Antibody variants against ribosome-binding factor A

The target is ribosome-binding factor A, a bacterial protein that helps the small ribosomal subunit mature. The site is a short loop and the helices around it, a surface that mixes lysines and glutamates with prolines and tyrosines.

Target sequence: MKPYTRADRISGRIQVAITDLLRKKMQNPKVEMATITGVKLTSDLRIADVYVAVFGGKKKIAEAMEGFKESKGYIKKYIAPKLGLKFMPELRFFHDDSFDKAAKMDALIQAAADSDAKTPDAKTPDAKATGETEDHPDSSGDI

Starting antibody Fv: VH: QVQLVQSGAEVKKPGASVKVSCKAFGYRFTLHNIHWVRQAPGQGLEWVGWIFWGEGRTNYAQKFQGRVTMTRDTSISTAYMELSRLRSDDTAVYYCARLDFSDYPLDIWGQGTMVTVSS VL: DIQMTQSPSSVSASVGDRVTIACRASESIVVLLNWYQQRPGKAPQLLIYAASTLLSGVPSRFSGSGSGTDFTLTINSLQPEDFATYYCQQSLEFPWTFGGGTKLEIK

The predicted pose of the binder on its target:
Amino acid sequence: MKPYTRADRISGRIQVAITDLLRKKMQNPKVEMATITGVKLTSDLRIADVYVAVFGGKKKIAEAMEGFKESKGYIKKYIAPKLGLKFMPELRFFHDDSFDKAAKMDALIQAAADSDAKTPDAKTPDAKATGETEDHPDSSGDI
Amino acid sequence: QVQLVQSGAEVKKPGASVKVSCKAFGYRFTLHNIHWVRQAPGQGLEWVGWIFWGEGRTNYAQKFQGRVTMTRDTSISTAYMELSRLRSDDTAVYYCARLDFSDYPLDIWGQGTMVTVSS
Amino acid sequence: DIQMTQSPSSVSASVGDRVTIACRASESIVVLLNWYQQRPGKAPQLLIYAASTLLSGVPSRFSGSGSGTDFTLTINSLQPEDFATYYCQQSLEFPWTFGGGTKLEIK
């Protein structure tokens, strides 16, 4: 995201607030294995797209999406006073599979590196894999 | 009509176990958790725990951990709470209650089951 | 655990009076507070959820307010059926906890 906007600031507040609610073991067991990875608020501040990573297989993902949908009212009531807005944005929840894709790519890179390691002298492995910052995915939402 | 109907009163001796049932009528109970709350004579309300209808997942208050077991039978829309190693201070009315996920209240309560533990 | 403190523990009032019951949480629960009414010998019944939202079918003489740690239930123009015990309950985190109750008695 190039320009830093009011929508960007409020998106951050929404992400922090929902993450905090999940840490309190929100009373819907369907969402226990979920993490908020991003929020994108429309420029008019009326719709927040909330991206969710879910630990587990396809059944856990579907269960989590249902859990967020049914808990929408509870979540809105928790976060509304934290936003400083005249109205509470509508929430839409989406599965974020970017960590699954990144983990698959890392596995493919490691398999290629392991295959290359059968050639002589290619034994210093970790320096090649530094394309991204290491604090990027699973701890970056924590404030 | 939406309601929860509980099993009848029980008298037990210390050290025994009790199993209370809670049958759901008039709604799709798969969309709700069942919570158990107890009330000793002349006392306030105390949360015991809940069971999730879907996979039977449970969460118990710490003071009951190891003594309470909550189960459900989806074919007959019935939840159960079993409390073991009963003590006299377990004498209470035990309520089951439905959680509404939209705003998380306990919106429907059973009539209560009196469990008396006496020697 | 989040402790819920109700006051007063009991109150005597007459039909037609206005009564206010207080509930305090030991830490912020935002607006995630429910109010229940329990008539003698009966199960609790939900009156208000999310601090201020009346359950459908609850008389408009009941109202709830507050956020954070301090909440109130107000009953305007008491009716004979309102003489009962009232409980607040936080729904933010487990274990769920209830206030000690406020018994409303006829004077």

HC and LC mark the antibody's heavy and light chains, each numbered sequentially. At the start, CDR-H2 lies over target P29, CDR-H3 reaches between the target's Q27 loop and the helix carrying Y74, and the LC covers target Y78 and its surroundings. All structures and effects on binding here are computed, not measured, and reflect how a model judges the interface. Each trial modifies the current lead, which at first is the starting Fv.

1. Do HC F52V and HC Y104T together reduce binding to the target? Yes, predicted binding falls sharply. In the current lead, HC F52 rests on target P29 and K30, while HC Y104 fits against target Q27, N28, S71 and Y74 and hydrogen-bonds to S71. The variant cannot be placed reliably. Short, branched side chains probably leave the rings' space unfilled, though the two effects cannot be separated.

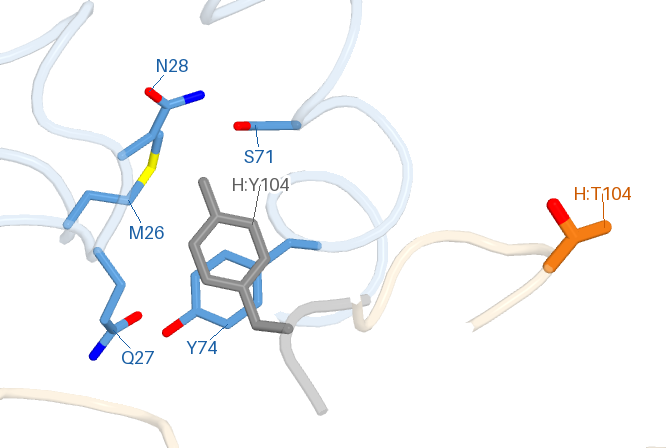
HC Y104T overlaid on the current lead's pose near target Q27, S71 and Y74, with the old side chain gray, the new one orange and target residues blue. These views use one predicted model apiece and draw its polar contacts as dashes; some don't hold up in repeat predictions, and the text doesn't count them.

2. Would you keep the HC E55S variant or drop it? Drop it; modelled binding suffers badly. HC E55 forms a salt bridge with target K60, although it also sits near the like charge of target E63. With serine, no dependable complex emerges, which suggests that the salt bridge is worth more than any relief from repulsion.

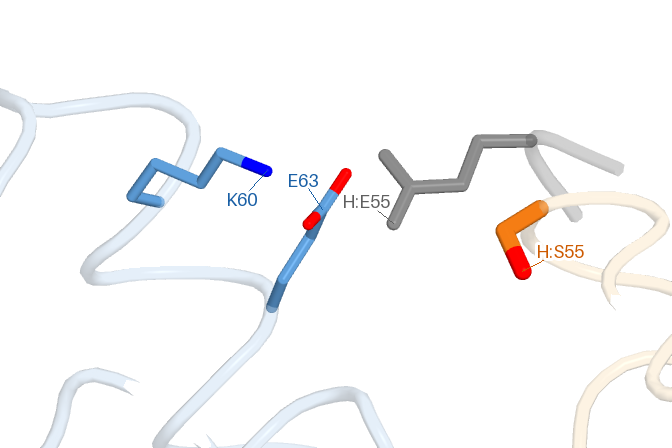
HC E55S beside target K60 and E63.

3. If you tried HC N33D, what would you anticipate for binding? A steep predicted decline. HC N33, in CDR-H1, only grazes target Q27 and P29, yet the variant's binding mode is uncertain. Aspartate is nearly the same size, so the cost may come from burying a charge or losing the amide's hydrogen-bond donor.

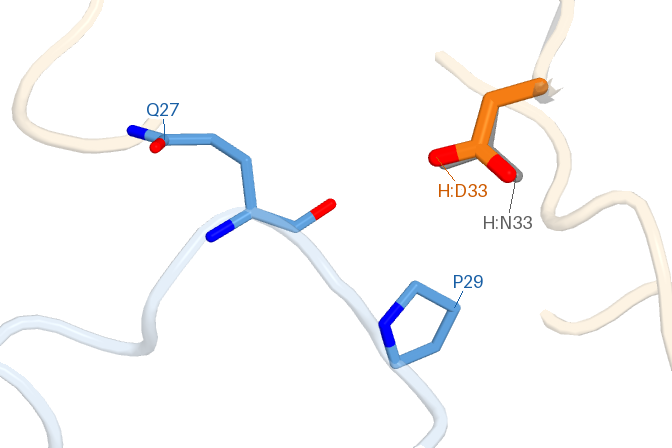
HC N33D superimposed on the current lead's pose, with target Q27 and P29.

4. Is the variant with HC F52Q and HC Y104L predicted to strengthen or weaken binding? To weaken it greatly. Glutamine puts a polar group where a ring covers target P29, and leucine lacks tyrosine's flat face and its hydroxyl for target S71. Either loss could matter, but without a trustworthy structure the new contacts are unknown.

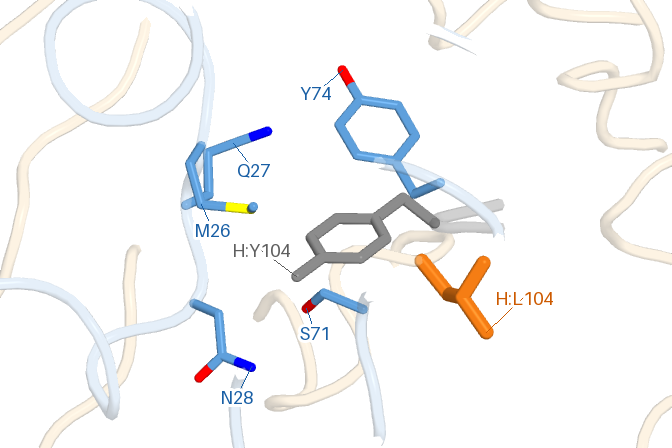
HC Y104L among target M26, Q27, N28, S71 and Y74.

5. Does HC R57H strengthen or weaken the complex? It weakens the modelled complex severely. HC R57, in CDR-H2, lies against target E32 and forms a salt bridge with it. The variant has no well-defined placement. Histidine is shorter and mostly neutral, so it probably cannot maintain that pairing.

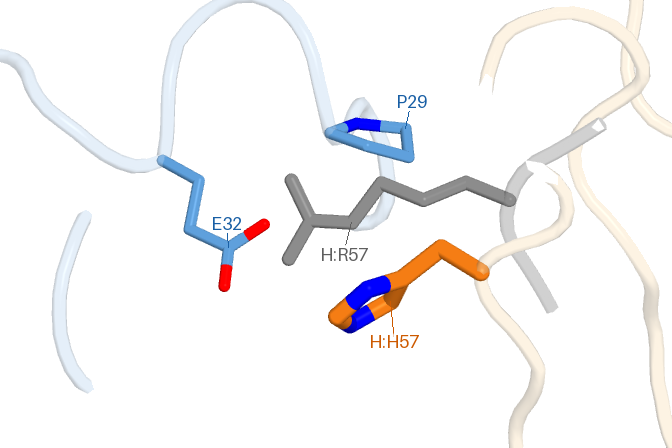
HC R57H next to target P29 and E32.

6. Does HC N33F reduce binding to the target? Yes, by a wide margin in the prediction. Asparagine's light touch on target Q27 and P29 might suggest room to fill, but phenylalanine yields no convincing complex. Since aspartate also fares poorly, the position seems to prefer a small, neutral, polar side chain.

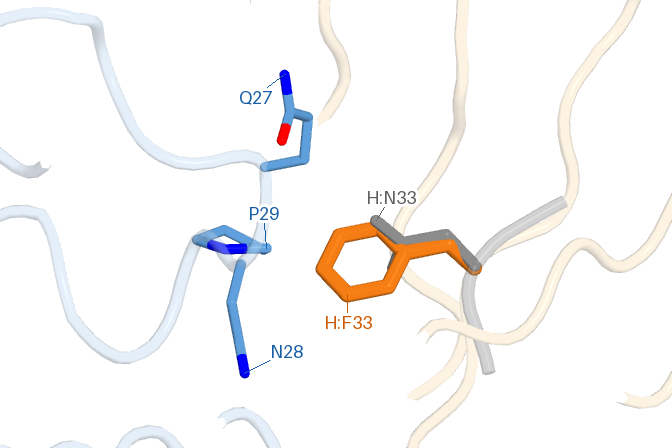
HC N33F laid over the current lead's pose, with target Q27, N28 and P29.

7. Would you keep or drop LC L92W? Drop it; expected binding is much poorer. LC L92, in CDR-L3, nestles against target K24 and Y78, and its backbone hydrogen-bonds to target Q27. The variant's contacts are unresolved, but the bulky indole may crowd a space that suits leucine.

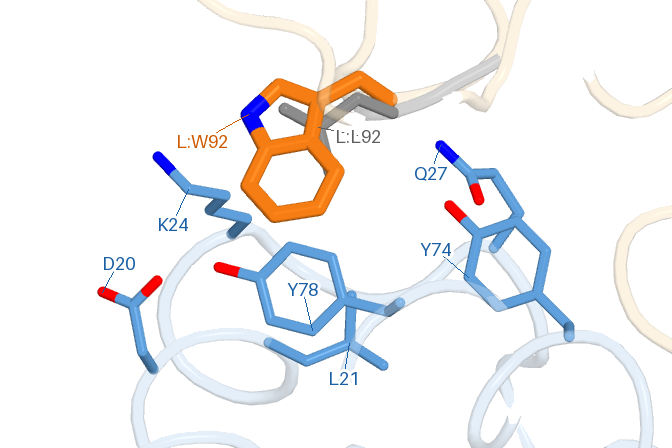
LC L92W overlaid on the current lead's pose near target K24, Q27, Y74 and Y78.

8. What would you anticipate from HC L99R combined with LC V30Q? A large decline in computed binding. HC L99 brushes target Q27, and LC V30 sits against target Y78 and P81. The variant finds no reliable fit. Arginine may be hard to accommodate near this lysine-rich site, and glutamine may spoil a hydrophobic contact, but neither is tested alone.

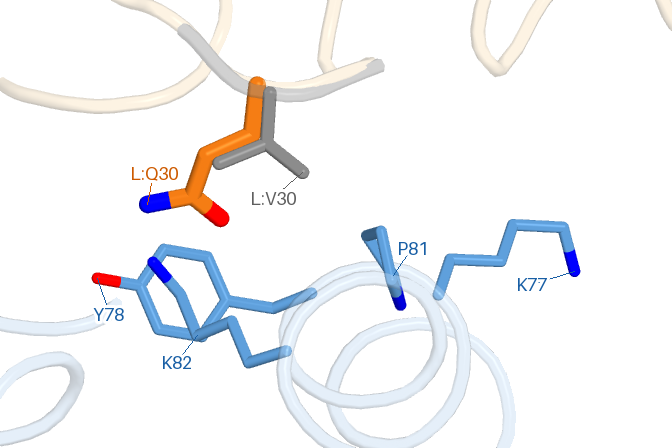
LC V30Q superimposed on the current lead's pose, with target K77, Y78, P81 and K82.

9. Is HC Y104Q predicted to strengthen or weaken binding? To weaken it drastically. Here the tyrosine alone changes, and that is enough to leave the binding mode in doubt. Glutamine can form hydrogen bonds, but presumably cannot replace a rigid ring seated between the target's Q27 loop and Y74 helix.

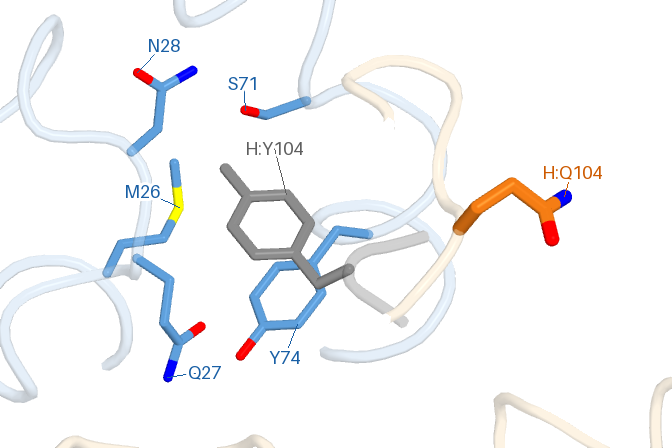
HC Y104Q laid over the current lead's pose near target Q27, N28, S71 and Y74.

10. Do HC P105D and LC S91T strengthen or weaken the complex? They weaken it, according to the model. HC P105 has no lasting contact with the target, while the LC S91 backbone hydrogen-bonds to target Q27 and Y74. The new arrangement is uncertain. Losing proline might loosen CDR-H3, or threonine's extra methyl might displace CDR-L3.

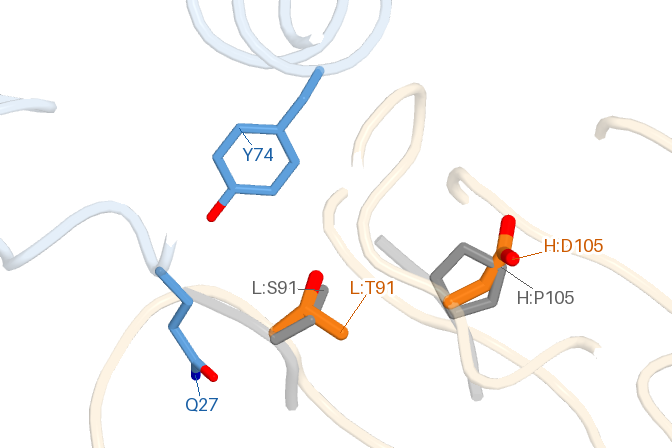
LC S91T and HC P105D with target Q27 and Y74.

11. Does LC F94T reduce binding to the target? No, predicted binding increases, and this variant becomes the current lead. Both side chains lie against target Q27, but the surrounding bonds change. HC N33 gains a hydrogen bond to the backbone of target Q27, and HC W50 also bonds to that residue. The LC S91 and L92 backbones lose their bonds to it, and HC F101 leaves target P29. The smaller threonine may let the target loop settle more favorably against the HC.

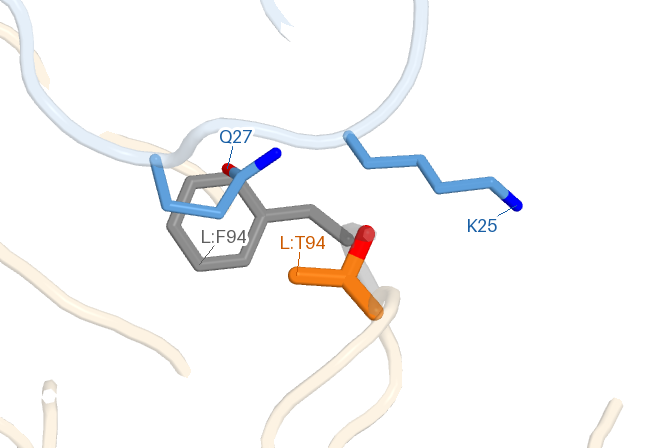
LC F94T beside target K25 and Q27.

12. Would you keep or drop the variant with HC L31N and LC L55H? Keep it; modelled binding improves, so both mutations join the current lead. HC position 31 makes the same backbone hydrogen bond to target K30 before and after, and neither residue at LC position 55 steadily touches the target. The contacts do not explain the gain, and neither mutation can be credited alone.

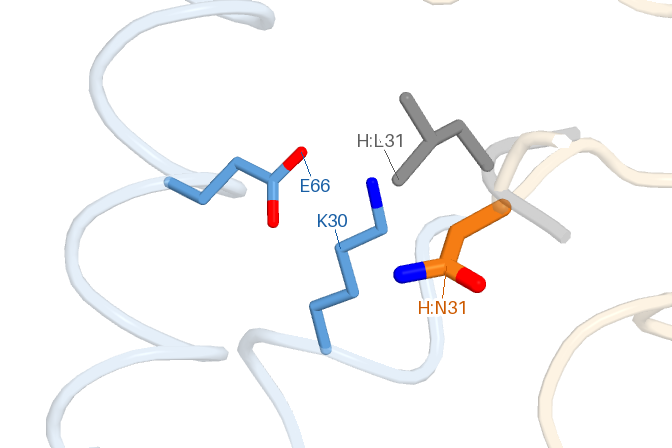
HC L31N near target K30 and E66.

13. If you tried HC Y104W, what would you anticipate? A large drop in predicted binding, so tyrosine stays. In the current lead, it contacts target M26, S71 and Y74 and hydrogen-bonds to N28 and S71. Tryptophan lies against target M26, Q27, N28 and Y74 and keeps the S71 bond, but loses the one to N28. Aromatic character alone appears insufficient; tyrosine's size and hydroxyl position probably both matter.

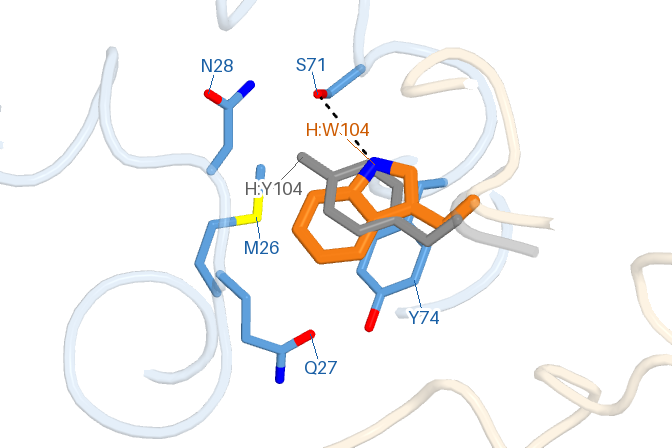
HC Y104W among target M26, Q27, N28, S71 and Y74.

14. Are HC N31D and LC S91E predicted to strengthen or weaken binding? To weaken it substantially. HC N31 and LC S91 bond through their backbones to target K30 and Y74, respectively, and the variant has no credible placement. Nearby target lysines do not guarantee that added acids will help. Glutamate might be too large or too buried here, though either mutation could be responsible.

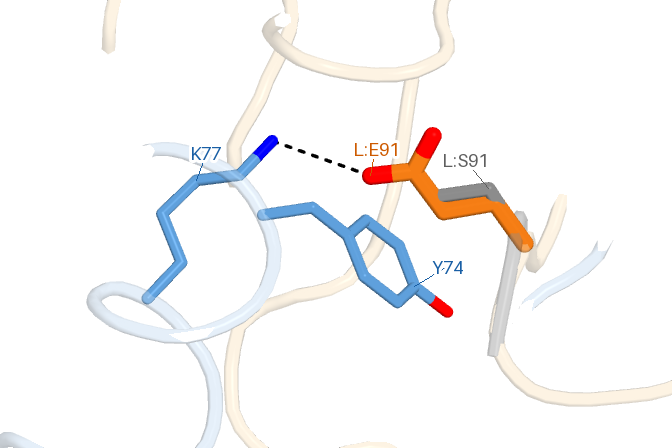
LC S91E next to target Y74 and K77.

15. Does LC W96V strengthen or weaken the complex? It strengthens the computed complex and enters the current lead. Both residues only skim target Q27, so the effect seems indirect. HC L99 now presses against target Q27, and the LC L92 backbone bonds to target Y74. Meanwhile target Q27 loses its hydrogen bonds with HC W50 and HC N59 and its packing with LC T94. Removing bulk may allow a better fit nearby.

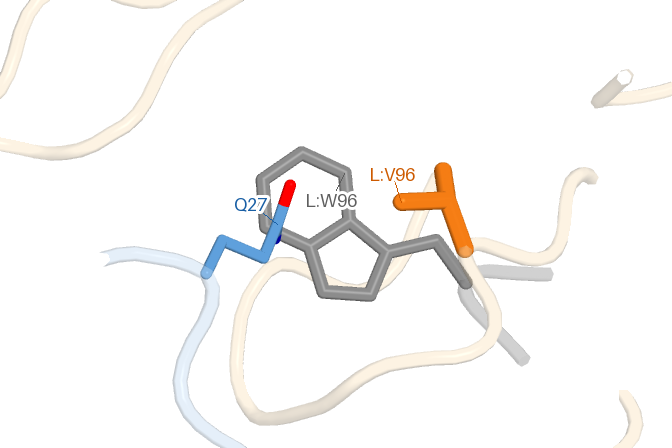
LC W96V beside target Q27.

16. Does HC F101E reduce binding to the target? Yes, predicted binding declines, and phenylalanine stays. Its ring, in CDR-H3, spans target N28, K30 and E70. Glutamate retains only the contact with E70, bringing two negative charges together. Lost packing and repulsion are both plausible causes.

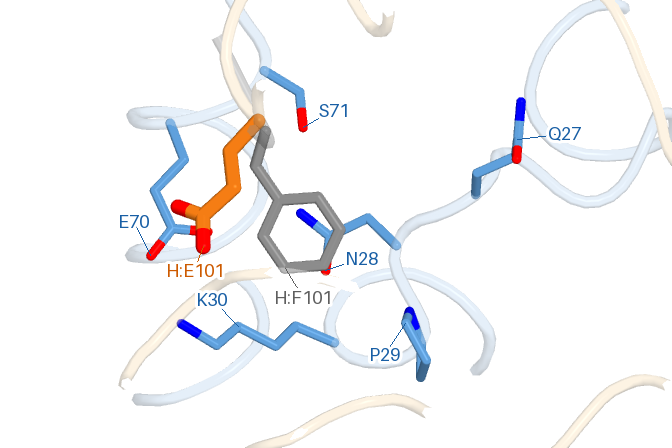
HC F101E near target N28, K30 and E70.

The best design in the series is the variant from trial 15, which carries HC L31N with LC L55H, F94T and W96V. Its predicted binding is far better than that of the starting Fv, and its interface is modelled with confidence.

Final sequence: VH: QVQLVQSGAEVKKPGASVKVSCKAFGYRFTNHNIHWVRQAPGQGLEWVGWIFWGEGRTNYAQKFQGRVTMTRDTSISTAYMELSRLRSDDTAVYYCARLDFSDYPLDIWGQGTMVTVSS VL: DIQMTQSPSSVSASVGDRVTIACRASESIVVLLNWYQQRPGKAPQLLIYAASTLHSGVPSRFSGSGSGTDFTLTINSLQPEDFATYYCQQSLETPVTFGGGTKLEIK

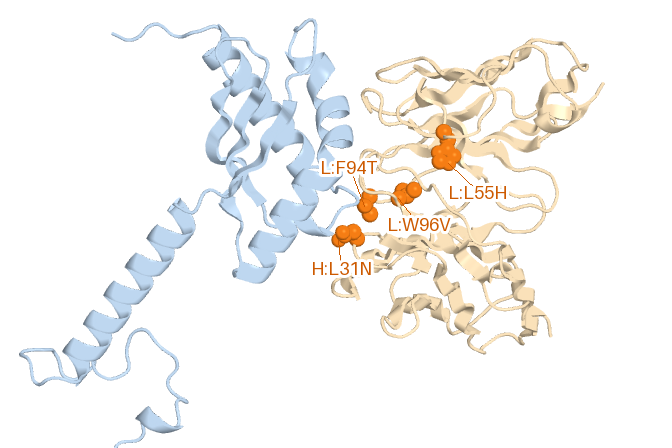
The whole final complex, with the target pale blue, the antibody pale orange and the side chains that differ from the start as orange spheres.

What, then, does this target want from a binder? At the center, the predictions favor tyrosine at HC 104, fitted between loop and helix and hydrogen-bonded to target N28 and S71. Around it they favor aromatic rings, with HC W50 and F52 over target P29 and HC F101 across target N28, K30 and E70. Salt bridges join HC E55 to target K60, HC R57 to target E32 and HC D103 to target K77, while the aliphatic LC V30, L32 and L92 cover target Y78. Of these positions, HC W50, HC D103 and LC L32 are never varied, so their roles rest on modelled contacts alone.

Near target Q27, the predictions favor modest size: a neutral asparagine at HC 33, valine at LC 96, and threonine at LC 94, which in the final model bonds to the backbone of target K25. They disfavor added bulk at HC 33, HC 104 and LC 92, removal of the CDR-H2 charges, and an acid facing target E70. Changes at LC S91 also call for caution, although they are tested only alongside other mutations.